Client: What surface of the target, a bacterial DUF3060 domain-containing protein, does this antibody Fv cover?

Target: MKRSSFTRLTLAAAGVACLLPVSAFAEERVCRGEIGAVTLDNVRVPQNAKCTLTGTRVKGTVKVEANATLVAEDVVVIGNVQAENHKSVKVRDGSRVGGSVQIKQGGGATVADSRVEADIQYDDNDGVLNIARNKVGGSVQVVKNSGEITIRRNTIDGNLQCKENSPAPTGGNNVVGGNKEDQCRRL

Starting design: VH: QVQLVQSGAEVKKPGSSVKVSCKASGGSFKHIFISWVRQAPGQGLEYLGWILIILGQHKYNEKFKGRVTITADKSTSTAYMELSSLRSEDTAVYYCARHLGYDSYYDSDFYWGQGTMVTVSS VL: DVVMTQSPLSLPVTLGQPASISCRSSQSIEDEFGETFLYWFQQRPGQSPRRLIYKVSKLDSGVPDRFSGSGSGTDFTLKISRVEAEDVGVYYCMQLTFENITFGQGTKLEIK

In silico complex, binder last:
Amino acid sequence: MKRSSFTRLTLAAAGVACLLPVSAFAEERVCRGEIGAVTLDNVRVPQNAKCTLTGTRVKGTVKVEANATLVAEDVVVIGNVQAENHKSVKVRDGSRVGGSVQIKQGGGATVADSRVEADIQYDDNDGVLNIARNKVGGSVQVVKNSGEITIRRNTIDGNLQCKENSPAPTGGNNVVGGNKEDQCRRL
Amino acid sequence: QVQLVQSGAEVKKPGSSVKVSCKASGGSFKHIFISWVRQAPGQGLEYLGWILIILGQHKYNEKFKGRVTITADKSTSTAYMELSSLRSEDTAVYYCARHLGYDSYYDSDFYWGQGTMVTVSS
Amino acid sequence: DVVMTQSPLSLPVTLGQPASISCRSSQSIEDEFGETFLYWFQQRPGQSPRRLIYKVSKLDSGVPDRFSGSGSGTDFTLKISRVEAEDVGVYYCMQLTFENITFGQGTKLEIK
Repeated sequence: MKRSSFTRLTLAAAGVACLLPVSAFAEERVCRGEIGAVTLDNVRVPQNAKCTLTGTRVKGTVKVEANATLVAEDVVVIGNVQAENHKSVKVRDGSRVGGSVQIKQGGGATVADSRVEADIQYDDNDGVLNIARNKVGGSVQVVKNSGEITIRRNTIDGNLQCKENSPAPTGGNNVVGGNKEDQCRRL
Repeated sequence: QVQLVQSGAEVKKPGSSVKVSCKASGGSFKHIFISWVRQAPGQGLEYLGWILIILGQHKYNEKFKGRVTITADKSTSTAYMELSSLRSEDTAVYYCARHLGYDSYYDSDFYWGQGTMVTVSS
Repeated sequence: DVVMTQSPLSLPVTLGQPASISCRSSQSIEDEFGETFLYWFQQRPGQSPRRLIYKVSKLDSGVPDRFSGSGSGTDFTLKISRVEAEDVGVYYCMQLTFENITFGQGTKLEIK
């Protein structure tokens, strides 16, 4: 067996039986407008578009492309919310993200009144950034950002780490299970 | 505090239509789902459909195949349920109920309206 | 659609004795985060339904602690540790999935 010491016995029989489970597809919805309370596999907000998700369930990941805007309110995202070179990202109003919110090399972002099971990561962004009143299962990491940053009233199971931001983040009243580190030591 | 106030009782003839209103007050209106449920005399609860008020997005129980119409007026936070081609079997108390859909972050209440008796008789 | 099945449909009970009502779903109603939106409602004669229990086991405000809910997967139970006269009525289980609501048939609780 090429990958392991397994015999070929288990591989041949099991894999083929599940090829066509009802013509279900792991699809990517391109969003340039408003999507309500439906279930989707993945969502892509293409360059220069604005996507508003209201009560939407996403089984996979939401990707926000260059100069694009996402407004996600009361959503469930099982995977991640990922933005690079974006214009604006908002995840708020009772949303739940099963993975991380990863926002880099773009404009502004807000995560508010929501639950994120893994991390919130803001890296190298130049717009207004806000992290408010969230429950975070992992860590909050805010690094190399040049816009104004507010981090207030969050419950964070992991660490709150803020490095190389100018200006330094403001806020307070965060409950942190791990450590409050660097620029966010007193928040 | 969330409150749901429904329109008053109605007596209708077979073949006509009825439109029941449900006004929501208190709490946030952005995420409000209004579900409609009926209960015939001596019977259990029967789901008709829902509406997400802010978008006007709705879904119907297939059993009511083209007879039910659920709408909303977001400026007044009011949902409406219209049932057409009424039969005597449609005699029931019609309830609205408010909920926040798939709310795994907040503990939301499931609040019932007071009910609207609709009687269909010749 | 998820079918909710209650048993028994009629439950005569002696005052002060325990009562137990079963609710079974035709498929798992657990979400991807391990949460189950299973509700119990009480409907007293002539009244609107009232929420007793949400998320399987959480008591609503003002509900006496003689009521309890339990279960997982497809099997759920409402218990009353000591039935009182005011407990007479019909009890419904309900599942709330993102896109659908279904009710059990109801269990009529009566005092013997």

Consultant: It covers a run of neighbouring loops, where small and hydrophobic residues such as A37, V76 and I78 lie among charged ones such as R57, D74 and R96. Every structure and outcome here is computed, not measured. Numbering is sequential along each chain; antibody residues are marked heavy or light, and the others are the target's.

Client: How does the first trial, heavy H31E + Y106W, fare?

Consultant: Computed binding goes down against the start, our initial reference. Heavy H31 in CDR-H1 rests against D74 and D93, while heavy Y106 in CDR-H3 meets G94 and hydrogen-bonds to the D113 backbone. The variant cannot be placed reliably. Glutamate may be repelled by the aspartates, but the two replacements cannot be judged separately.

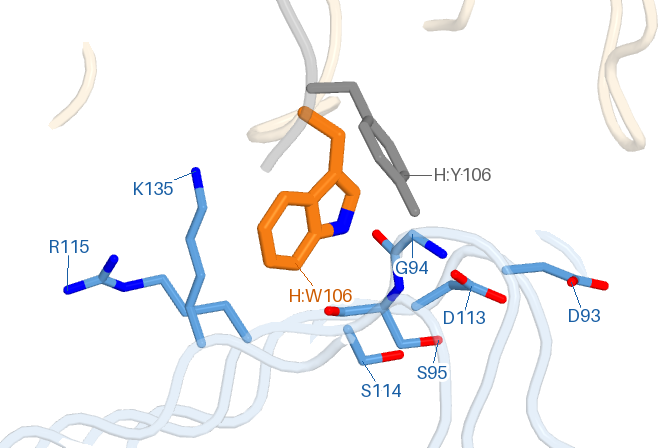
Heavy Y106W overlaid on the reference pose near G94 and D113, with the old side chain gray, the new one orange and target residues blue. The close-ups each come from a single predicted structure, whose polar contacts are dashed; some don't hold up in repeat predictions, and the text doesn't count them.

Client: What about heavy L55F, in CDR-H2?

Consultant: It is a poorer predicted binder. Leucine lies against E34, whereas phenylalanine yields no dependable arrangement. Perhaps the ring is too bulky for this spot.

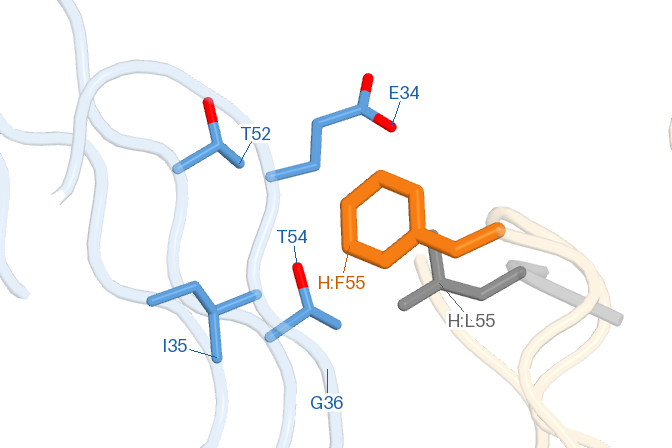
Heavy L55F beside target E34, G36 and T54.

Client: And its neighbour, heavy I54L?

Consultant: That is inferior by the score. Isoleucine only grazes T54, and the leucine variant's placement is uncertain, so the contacts do not explain the loss.

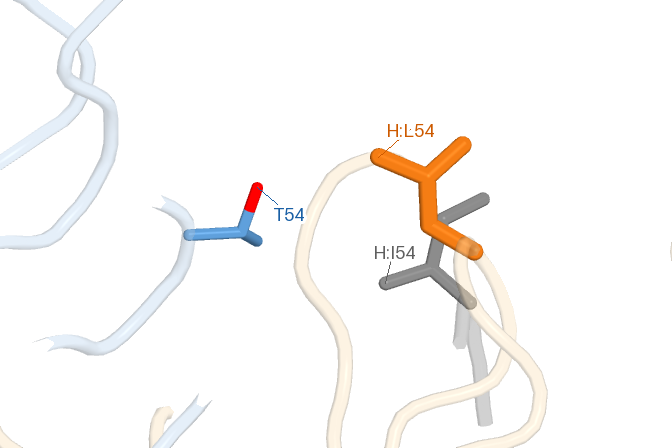
Heavy I54L beside target T54.

Client: What does heavy D103T do in CDR-H3?

Consultant: Computed binding goes up sharply, and this becomes the reference. Aspartate has no stable partner, while threonine settles against V76. Removing a negative charge near D74 plausibly helps. The gain comes although packing is lost between heavy H31 and D93, heavy S104 and R96, and light F98 and G55.

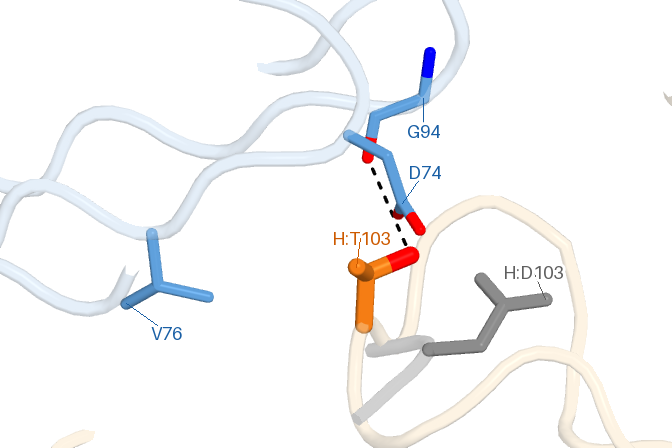
Heavy D103T among target D74, V76 and G94.

Client: With that carried forward, how is heavy H31D + light F98L?

Consultant: It is a far poorer predicted binder. In the reference, heavy H31 touches E73 and D74, and light F98 in CDR-L3 spreads over A37, V38, T39 and R57. No trustworthy pose emerges for the variant. Either an acid facing acids or the loss of the broad ring could be responsible.

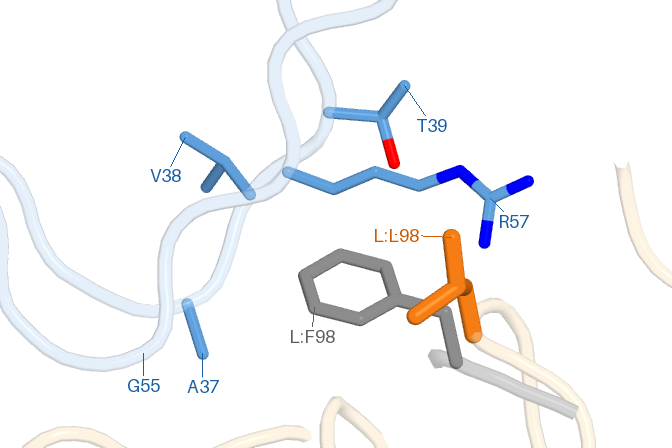
Light F98L overlaid on the reference pose near A37, V38, T39 and R57.

Client: What happens with light F33Y, in CDR-L1?

Consultant: Computed binding goes down. Phenylalanine nestles among V76, I78, R96 and G98. Tyrosine keeps these, reaches E117 and hydrogen-bonds to the backbones of V77 and G98, and CDR-H3 gains contacts too. None of that explains the decline, though burying a hydroxyl may cost more than its bonds repay.

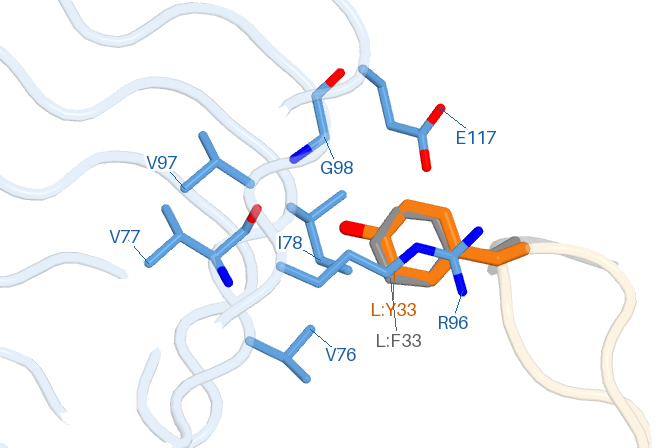
Light F33Y among target V76, V77, I78, R96 and G98.

Client: How does light F98E compare?

Consultant: By the score, it is inferior. Glutamate hydrogen-bonds to T39 but gives up the ring's packing, and it forms no salt bridge with R57. A new backbone hydrogen bond between heavy Y105 and G94 does not compensate. The patch around A37 seems to prefer nonpolar cover.

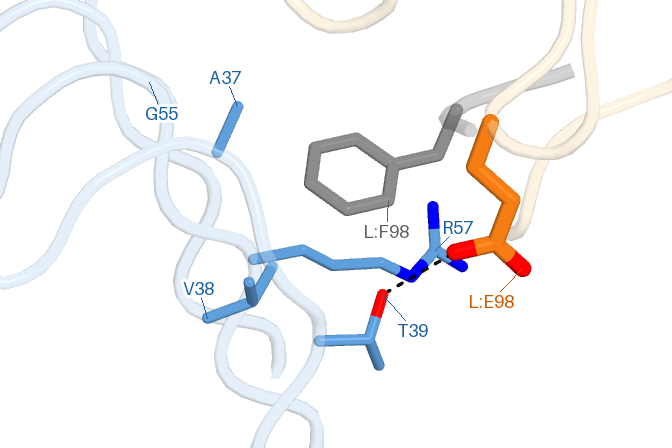
Light F98E near target A37, T39 and R57.

Client: And light F98H?

Consultant: This too is a poorer predicted binder. Histidine holds no lasting contact, where phenylalanine spans A37 to T39 and R57. A smaller, more polar ring is apparently no substitute.

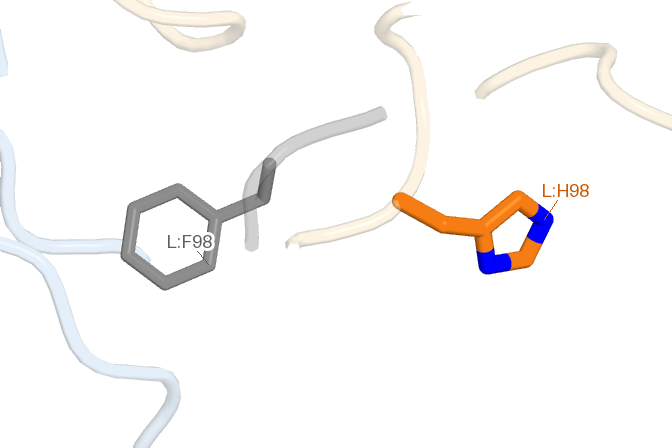
Light F98H, with the reference binder overlaid on the new pose and no target residue near enough to draw.

Client: What comes of heavy Q57A + light F98S?

Consultant: Computed binding goes down steeply. Heavy Q57 in CDR-H2 lies along G36 and A37 and hydrogen-bonds to the A37 backbone, while light F98 covers the same loop. The variant's position is unresolved. Shortening both side chains probably releases that loop, though each one's share is unknown.

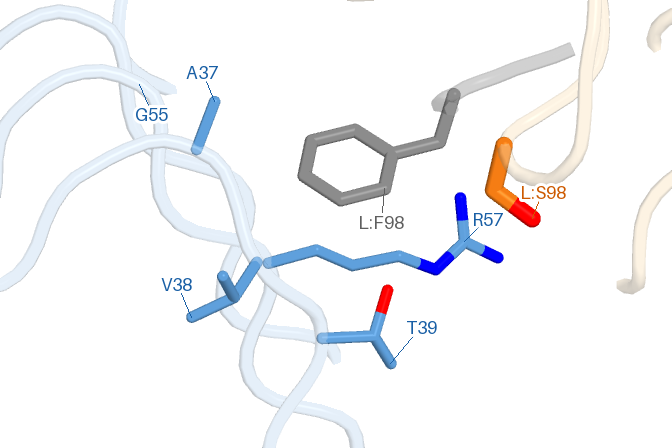
Light F98S overlaid on the reference pose near A37, V38 and T39.

Client: How about heavy L55I + light F33S?

Consultant: The pair is far inferior by the score. Isoleucine keeps the T54 contact that heavy L55 makes in this reference, and adds E34. Serine only brushes I78 and R96, losing the ring's hold on V76 and G98. New contacts, heavy L52 against T54 and a salt bridge from light D31 to R57, do not rescue it. The missing ring is the likelier cause, but this trial does not isolate it.

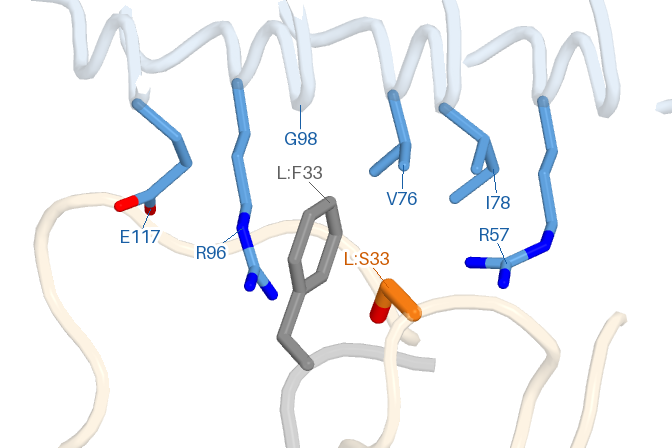
Light F33S among target V76, I78, R96 and G98.

Client: What does heavy L55W give?

Consultant: A much poorer predicted binder. Leucine sits against T54, but with tryptophan the complex cannot be modelled with confidence. As with phenylalanine, crowding is a reasonable guess.

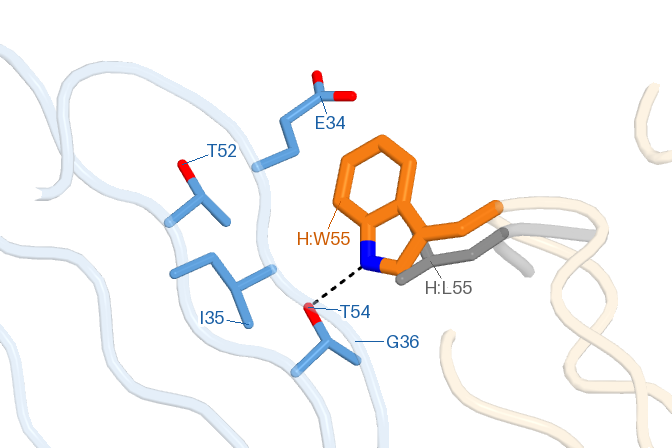
Heavy L55W beside target E34, G36 and T54.

Client: And heavy Y102E + light F98W?

Consultant: Computed binding goes down. Heavy Y102 in CDR-H3 leans on R57 and V76, and glutamate trades that for a salt bridge with R57. Tryptophan meets G55, R57 and V76, abandoning A37 to T39, while heavy S104 regains packing against R96. The lost aromatic packing at either position may outweigh these additions.

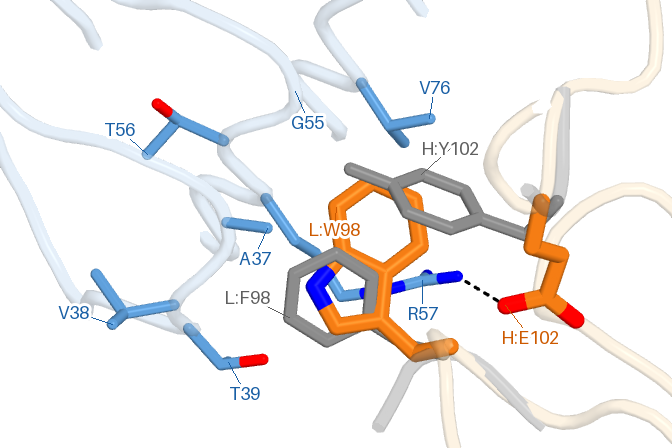
Heavy Y102E + light F98W near target A37, G55, R57 and V76.

Client: How does heavy L55K do?

Consultant: By the score it is far inferior. Leucine's contact with T54 gives way to an uncertain pose, so nothing shows lysine pairing with nearby E34. A compact, uncharged side chain seems to suit this position.

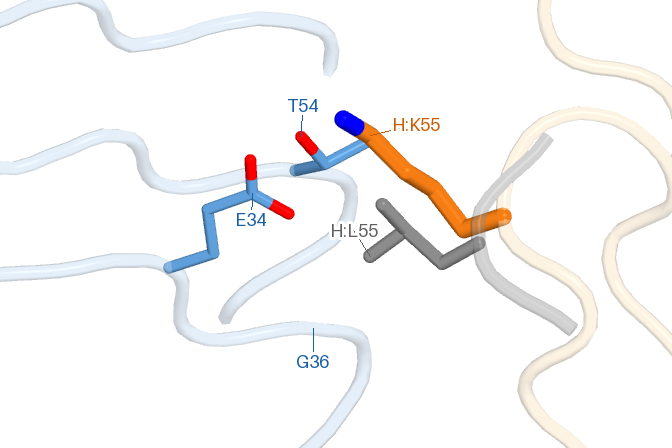
Heavy L55K beside target E34, G36 and T54.

Client: What about heavy F33Y + T103S?

Consultant: It is a better predicted binder and becomes the reference. At heavy 33, in CDR-H1, tyrosine rests on A37 as phenylalanine does. Serine exchanges threonine's V76 contact for a hydrogen bond to the G94 backbone. Neither replacement can take sole credit, but packing on V76 from heavy 103 appears dispensable.

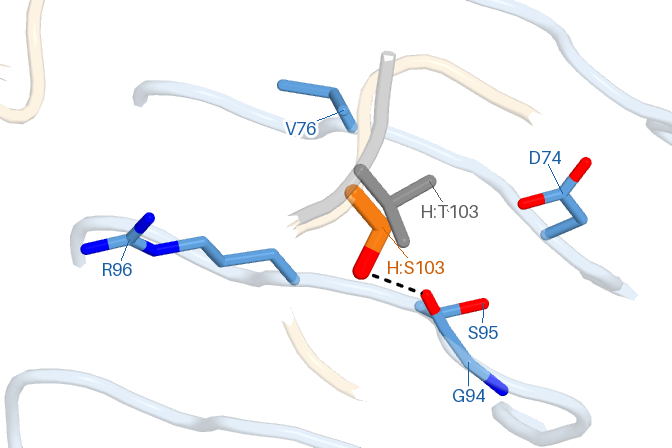
Heavy T103S among target D74, V76 and G94.

Client: Which design ranks highest overall?

Consultant: That one, which differs from the start by heavy F33Y + D103S. It is a far better predicted binder than the start, with moderate confidence in its modelled interface.

Final design: VH: QVQLVQSGAEVKKPGSSVKVSCKASGGSFKHIYISWVRQAPGQGLEYLGWILIILGQHKYNEKFKGRVTITADKSTSTAYMELSSLRSEDTAVYYCARHLGYSSYYDSDFYWGQGTMVTVSS VL: DVVMTQSPLSLPVTLGQPASISCRSSQSIEDEFGETFLYWFQQRPGQSPRRLIYKVSKLDSGVPDRFSGSGSGTDFTLKISRVEAEDVGVYYCMQLTFENITFGQGTKLEIK

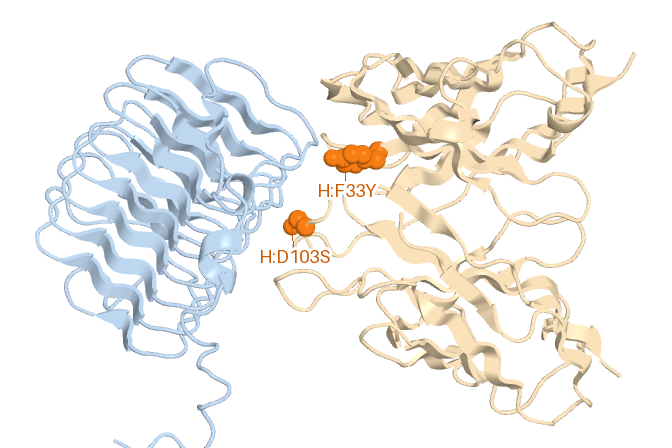
The whole final complex, with the target pale blue, the binder pale orange and heavy F33Y + D103S as orange spheres.

Client: So what does this target want from a binder?

Consultant: The predictions favor phenylalanine at light 33, over V76 and I78, and at light 98, over A37, V38 and R57. They favor a small, neutral hydroxyl side chain at heavy 103 and a compact aliphatic one at heavy 55, with isoleucine kept at heavy 54.

The best model also uses heavy Q57 on the A37 backbone, heavy Y105 and Y106 around G94, and salt bridges from heavy K30 to E73 and D93, light E32 to R57, and light E35 to R96, though no trial isolates these.

The predictions argue against aspartate at heavy 103, large rings or lysine at heavy 55 and, less certainly, acids at heavy 31. They also discourage polar substitutes for either of those light-chain phenylalanines, even ones that add hydrogen bonds.